# Side-chain swaps in a nanobody against the toxin RelE

The nanobody covers a patch of the bacterial toxin RelE where β-strands expose aromatic and aliphatic side chains, with charged residues among them and on the neighbouring helices and loop.

Target sequence: MNTHPTKWTLEFTERANKDFKKLDAETYRRIKNFIDKSLLQAENPRLLGKPLSGNLKEFWRYRVGDYRLVCEIFDHKLTIVALKIDHRSKVYKKVHLLKSSV

Starting nanobody: QVQLQESGGGLVQAGGSLRLSCAASGFTGTPLKTGWYRQAPGKEREFVAWIWNSGSTDYADSVKGRFTISRDNAKNTVYLQMNSLKPEDTAVYYCARVAFDGDDLKRYWGQGTQVTVSS

Predicted starting complex, target first:
């Protein structure tokens, strides 16, 4: 029954859904437009973003304004799973609170 | 404190079955996904199967239809039922989990369990 479409589909984790609910309408619209018009239409969605560092390189991040969308990409299913949406300032906190501070 | 403990590996004849277990302990939150990777000698570690917190599953093409991932939330344990085993399935099987630690996304590995399939 299901044919594998040539275009990407998006799924959201519970965490990502909660993150979306916190967004104001303007930010939500910007992120949704990025997803619908850029991410899901790309032949290779990886070219629109960058991998995370370290042992997390299978996860991809995309910048939309002051926010970062973190995803995992499943090529064989043409599916992208949104894992979380962060405000970019939280990236600095993550770096400064690193496990590397041992 | 955080630990993934595999069990159930061993030696089995081709065509046989094994069930691997991965018991998780020390995790404070709900995981994103838990699953299995495998590594044969001289080869790179490869994906086998995941089960997401939602209950959805995903499998590598090479094992689809033969392997089934499942879980028992009461025991905090994930299982990999491996049927119709082939010599090509010989590898060290690693339990893996992805979970949030606060805002940080983290990947955790078990120590591995050997599966050997004789022809």
């Amino acid at each position: 029954m299901n044919t594998h479409p040539t275009k990407w589909t998006l799924e959201f984790t519970e965490r990502a859904n909660k993150d979306f609910k916190k967004l104001d309408a303007e930010t939500y619209r910007r992120i949704k437009n990025f997803i619908d018009k850029s991410l899901l239409q790309a032949e290779n969605p990886r070219l629109l973003g960058k991998p995370l560092s370290g042992n997390l390189k299978e996860f991809w991040r995309y910048r939309v304004g002051d926010y970062r969308l973190v995803c995992e990409i499943f090529d064989h299913k043409l599916t992208i799973v949104a894992l979380k949406i962060d405000h970019r300032s939280k990236v600095y906190k993550k770096v400064h609170l690193l496990k590397s501070s041992v | 404190q955080v630990q993934l403990q595999e069990s159930g590996g061993g030696l089995v004849q081709a065509g046989g079955s094994l069930r691997l277990s991965c018991a998780a302990s020390g995790f404070t939150g709900t995981p994103l996904k838990t699953g299995w990777y495998r590594q044969a000698p001289g080869k790179e570690r490869e994906f086998v199967a995941w089960i997401w917190n939602s209950g959805s599953t995903d499998y590598a093409d090479s094992v689809k239809g033969r392997f089934t991932i499942s879980r028992d939330n009461a025991k905090n344990t994930v299982y990999l039922q491996m049927n119709s085993l082939k010599p090509e399935d010989t590898a060290v099987y690693y339990c893996a989990r992805v979970a949030f630690d606060g805002d940080d996304l983290k990947r955790y590995w078990g120590q591995g369990t050997q599966v050997t399939v004789s022809s």

All structures and binding outcomes here are computed, and none has been measured. Numbering is sequential along each chain and follows no antibody scheme.

## 1. Leu105Ile

The predicted affinity with Leu105Ile roughly equals that of the starting design, which is retained. In CDR3, Leu105 rests against target Phe59, whereas isoleucine meets target Leu83 and Lys84. One nonpolar contact apparently substitutes for another.

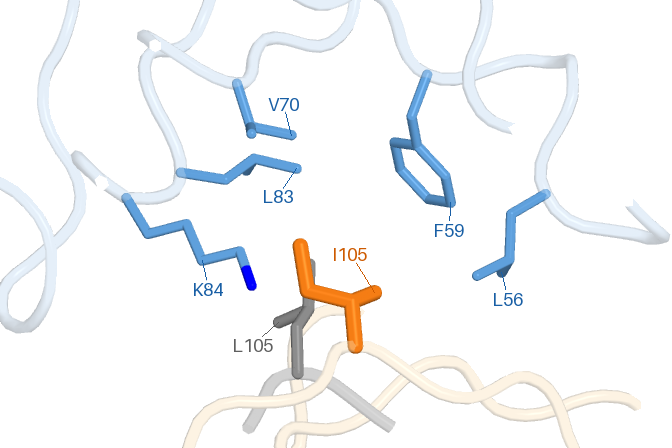
Leu105Ile, with the old side chain gray, the new one orange, and target residues including Phe59, Leu83 and Lys84 blue. In every panel, a dashed line is a polar contact in that particular model; the discussion ignores those that don't recur across predictions.

## 2. Leu32Ser

The Leu32Ser variant is modelled as a worse binder than the starting design. Leu32, in CDR1, lies against target Thr13 and Leu83, and the variant cannot be placed reliably. Serine is probably too small and polar to cover this spot.

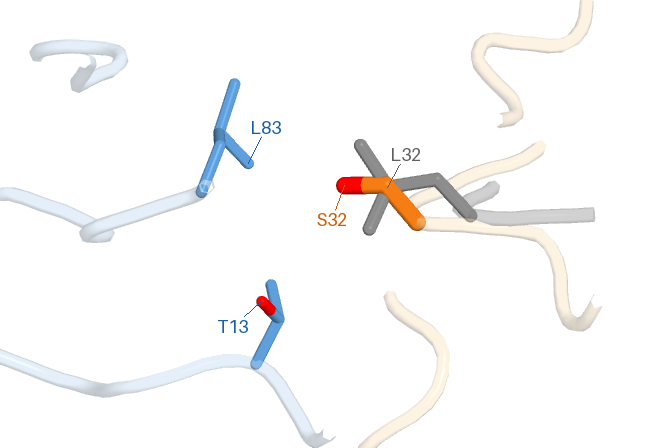
Leu32Ser beside target Thr13 and Leu83.

## 3. Asp103Gly and Leu105Asp

In brief, the prediction for Asp103Gly with Leu105Asp is far worse than for the starting design. Asp103, in CDR3, forms a salt bridge with target Arg15 and a backbone hydrogen bond to target Lys84, while binder Leu105 covers target Phe59. No dependable pose emerges. A looser loop, the lost bridge or a charge beside the aromatic ring could each contribute.

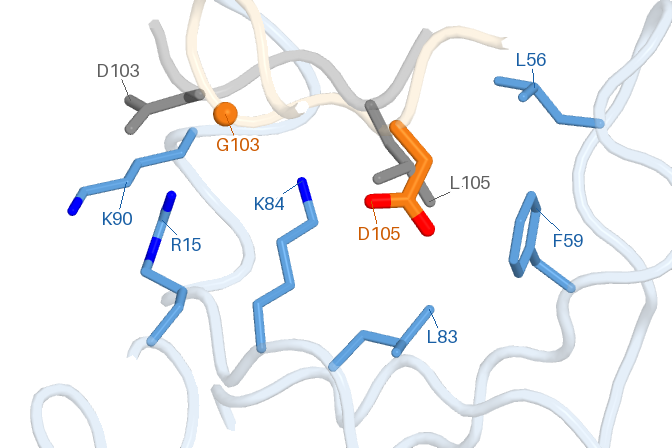
Asp103Gly and Leu105Asp laid onto the earlier pose, near target Arg15, Phe59 and Lys84.

## 4. Phe100Ile and Asp104Leu

Phe100Ile with Asp104Leu leaves predicted engagement of the target about unchanged, and neither swap is kept. At CDR3 position 100, isoleucine preserves phenylalanine's contacts with target Arg15 and Lys84. Binder Asp104 has no consistent partner, and its leucine replacement reaches target Lys94 without evident net benefit.

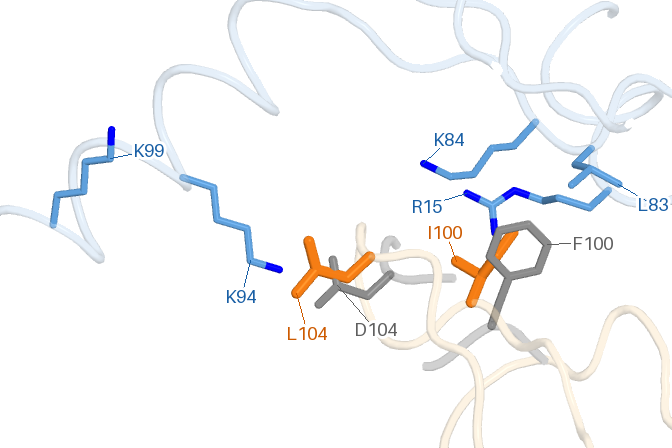
Phe100Ile and Asp104Leu with target Arg15, Lys84 and Lys94.

## 5. Lys33Thr and Phe100Leu

The affinity computed for Lys33Thr with Phe100Leu falls far below that of the starting design. The variant has no reliable placement, and threonine cannot reproduce the salt bridge from CDR1 Lys33 to target Glu72. The earlier tolerance of isoleucine at binder position 100 casts suspicion on the lysine swap, although its effect is not isolated.

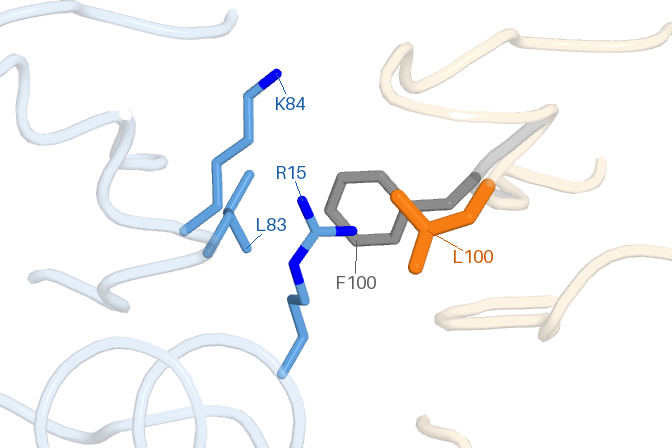
Phe100Leu laid onto the earlier pose, near target Arg15, Leu83 and Lys84.

## 6. Lys106Gln

The Lys106Gln variant is predicted to bind about as well as the starting design and is not carried forward. Either side chain at this CDR3 position only grazes target Leu56, which may be why the charge matters little.

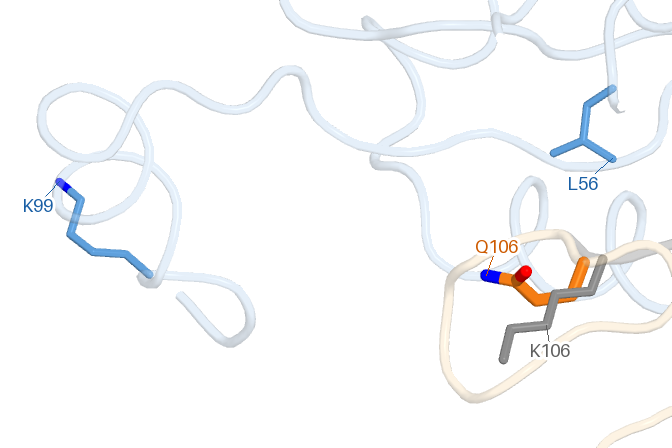
Lys106Gln with target Leu56 and Lys99.

## 7. Leu32Phe and Asp101Glu

In a word, the prediction for Leu32Phe with Asp101Glu is worse, so the starting design stands. The variant's pose is uncertain. Asp101, in CDR3, makes no lasting contact, so a plausible but unproven cause is that a rigid ring at binder position 32 fits poorly against target Thr13 and Leu83.

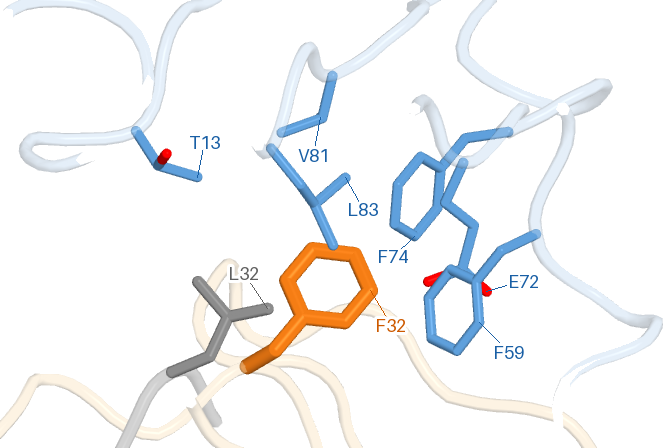
Leu32Phe among target Thr13, Phe59, Phe74 and Leu83.

## 8. Trp52Met

Trp52Met improves predicted engagement of the target and gives the best design so far. In CDR2, Trp52 contacts target Phe74 and Val81. Methionine keeps only the Phe74 contact, while binder Thr57 gains a backbone hydrogen bond to target Lys77. The slimmer, flexible side chain may let the loop settle differently.

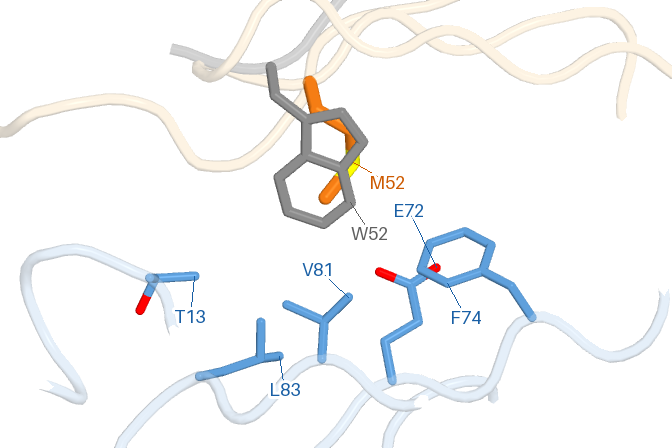
Trp52Met near target Glu72, Phe74 and Val81.

## 9. Met52Tyr and Asp58Met

The predicted affinity with Met52Tyr and Asp58Met exceeds that of the best design so far, and both are kept. Binder Tyr52 retains the contact with target Phe74, and also leans on and hydrogen-bonds to target Glu72. CDR2 position 58 exchanges a hydrogen bond to target His76 for nonpolar contact with Phe74. Elsewhere, binder Phe100 gains target Leu83, and binder Thr57 loses its backbone bond. Fuller coverage of Phe74 and the bond to Glu72 may both contribute.

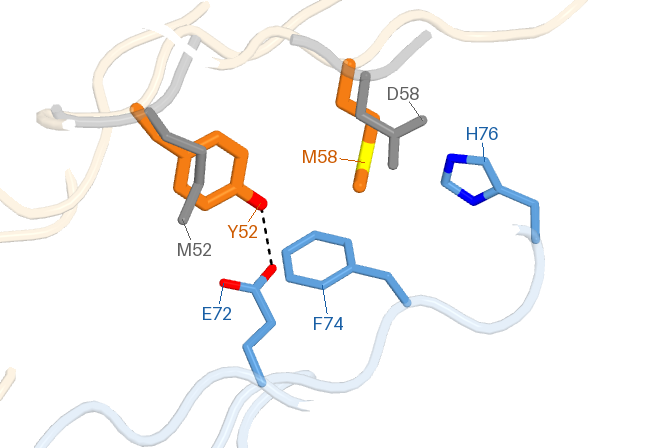
Met52Tyr and Asp58Met with target Glu72, Phe74 and His76.

## 10. Tyr52Arg and Met58Tyr

The variant with Tyr52Arg and Met58Tyr is modelled as a worse binder than the best design so far. Binder Arg52 forms a salt bridge with target Glu72 and still touches Phe74, but binder Tyr58 sits against target His76 in place of Phe74. The new charge pair may not repay the reduced coverage of that ring.

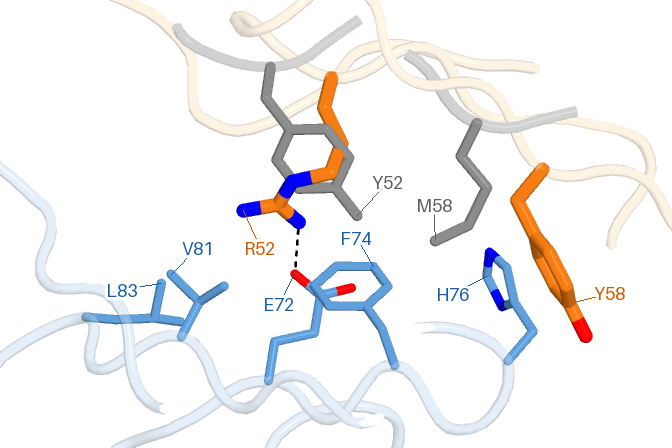
Tyr52Arg and Met58Tyr with target Glu72, Phe74 and His76.

## 11. Val98Thr and Asp103Arg

In a word, the prediction for Val98Thr with Asp103Arg is better, and both join the best design so far. Thr98, in CDR3, touches target Phe59 as valine does. Binder Arg103 gives up the salt bridge to target Arg15, now a nearby like charge, but pairs with target Asp19 and Asp86. It keeps the backbone bond to target Lys84 and adds a hydrogen bond to the backbone of Ile85. Binder Arg107 also gains contact with target Leu56. The acidic partners plausibly outweigh the repulsion, though neither swap is tested alone.

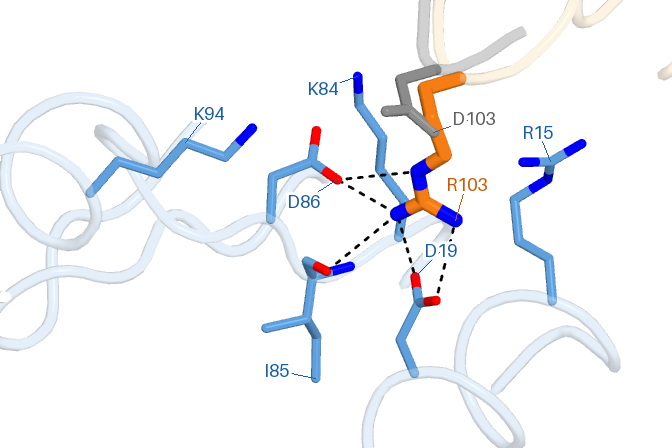
Asp103Arg with target Arg15, Asp19, Lys84, Ile85 and Asp86.

## 12. Lys33Met and Met58Trp

Lys33Met with Met58Trp brings a large loss in predicted engagement relative to the best design so far. In that design, binder Lys33 bridges target Glu58 and Glu72 and lies along Phe59, while binder Met58 covers target Phe74. The variant finds no convincing pose, perhaps because the glutamates lose their partner or tryptophan is too bulky.

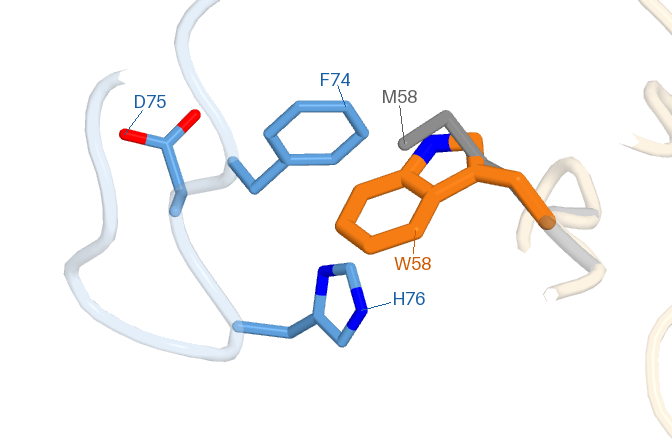
Met58Trp laid onto the earlier pose, near target Phe74, Asp75 and His76.

## 13. Phe100Gln

The affinity expected with Phe100Gln trails that of the best design so far by a wide margin. Binder Phe100 nestles against target Arg15, Leu83 and Lys84, and the variant cannot be positioned with confidence. Given the earlier tolerance of isoleucine, this site probably needs a nonpolar group against the leucine and the hydrocarbon stems of the basic residues.

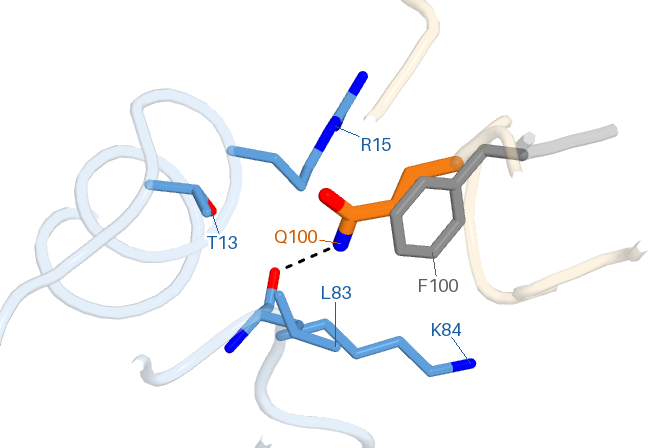
Phe100Gln with target Arg15, Leu83 and Lys84.

## 14. Arg103Phe and Leu105Phe

The variant with Arg103Phe and Leu105Phe is predicted to bind far worse than the best design so far. Its placement is unresolved. Phenylalanine at binder position 103 cannot form salt bridges with target Asp19 and Asp86, and at 105 it may crowd target Phe59.

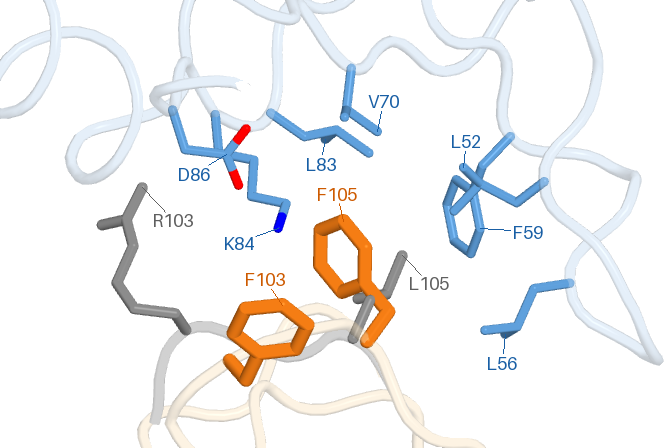
Arg103Phe and Leu105Phe with target Phe59, Lys84 and Asp86.

## 15. Ser56Gln and Leu105Phe

Put briefly, the prediction for Ser56Gln with Leu105Phe is far worse than for the best design so far. No trustworthy pose results. Ser56, in CDR2, only brushes target Lys77, so crowding of target Phe59 by binder Phe105 seems the likelier cause. Leu105Phe features in two large losses but is never tested alone.

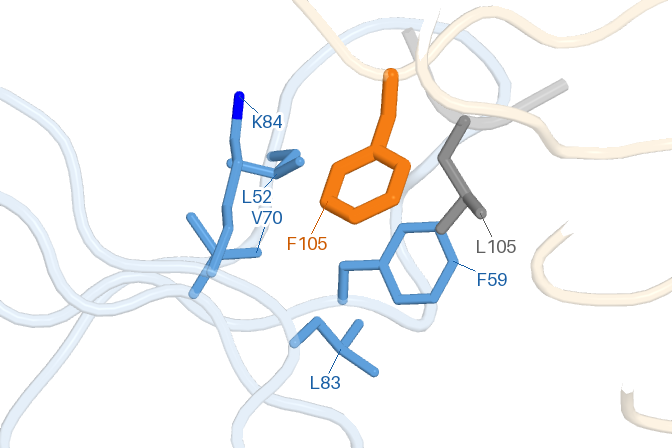
Leu105Phe among target Leu52, Phe59, Val70 and Leu83.

## 16. Lys33Leu and Arg103Ser

Lys33Leu with Arg103Ser sharply reduces computed engagement compared with the best design so far. The swaps remove the binder charges that pair with target Glu58, Glu72, Asp19 and Asp86, and no well-defined complex is predicted. The missing salt bridges are a likely reason, with each swap's share unknown.

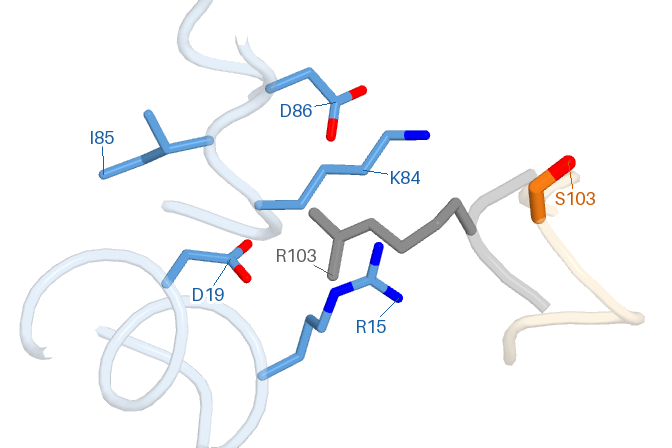
Arg103Ser with target Arg15, Asp19 and Asp86.

## What RelE wants from a binder

The best design overall carries Trp52Tyr, Asp58Met, Val98Thr and Asp103Arg. It is predicted to bind far better than the starting design, with moderate confidence in the modelled interface.

Final nanobody: QVQLQESGGGLVQAGGSLRLSCAASGFTGTPLKTGWYRQAPGKEREFVAWIYNSGSTMYADSVKGRFTISRDNAKNTVYLQMNSLKPEDTAVYYCARTAFDGRDLKRYWGQGTQVTVSS

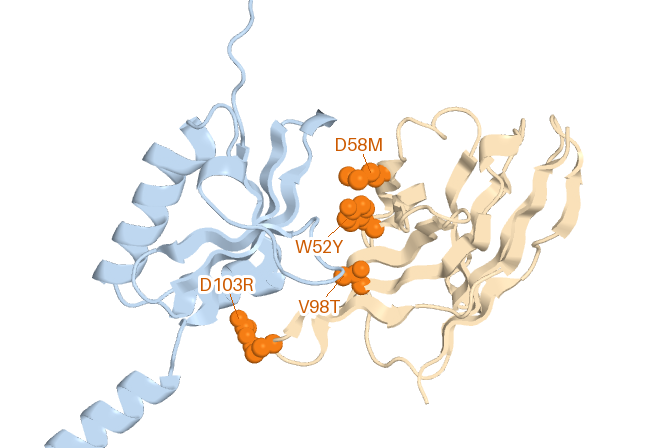
The final complex, with RelE pale blue, the nanobody pale orange and side chains that differ from the start as orange spheres.

The predictions favor nonpolar cover for the target's strands: binder Leu32 and Phe100 over target Leu83, binder Leu105 over target Phe59, and binder Tyr52 and Met58 over target Phe74. Isoleucine appears acceptable at binder positions 100 and 105, and either valine or threonine at 98 reaches target Phe59.

They also favor partners for the target's acidic residues. Binder Lys33 pairs with target Glu58 and Glu72, supported by binder Arg107 and Tyr52 respectively, and binder Arg103 spans target Asp19 and Asp86.

Single swaps argue against serine at binder position 32 and glutamine at 100. Paired swaps, which are harder to interpret, argue against uncharged residues at 33 or 103, aromatic rings at 32, 58 or 105, arginine at 52 and aspartate at 105.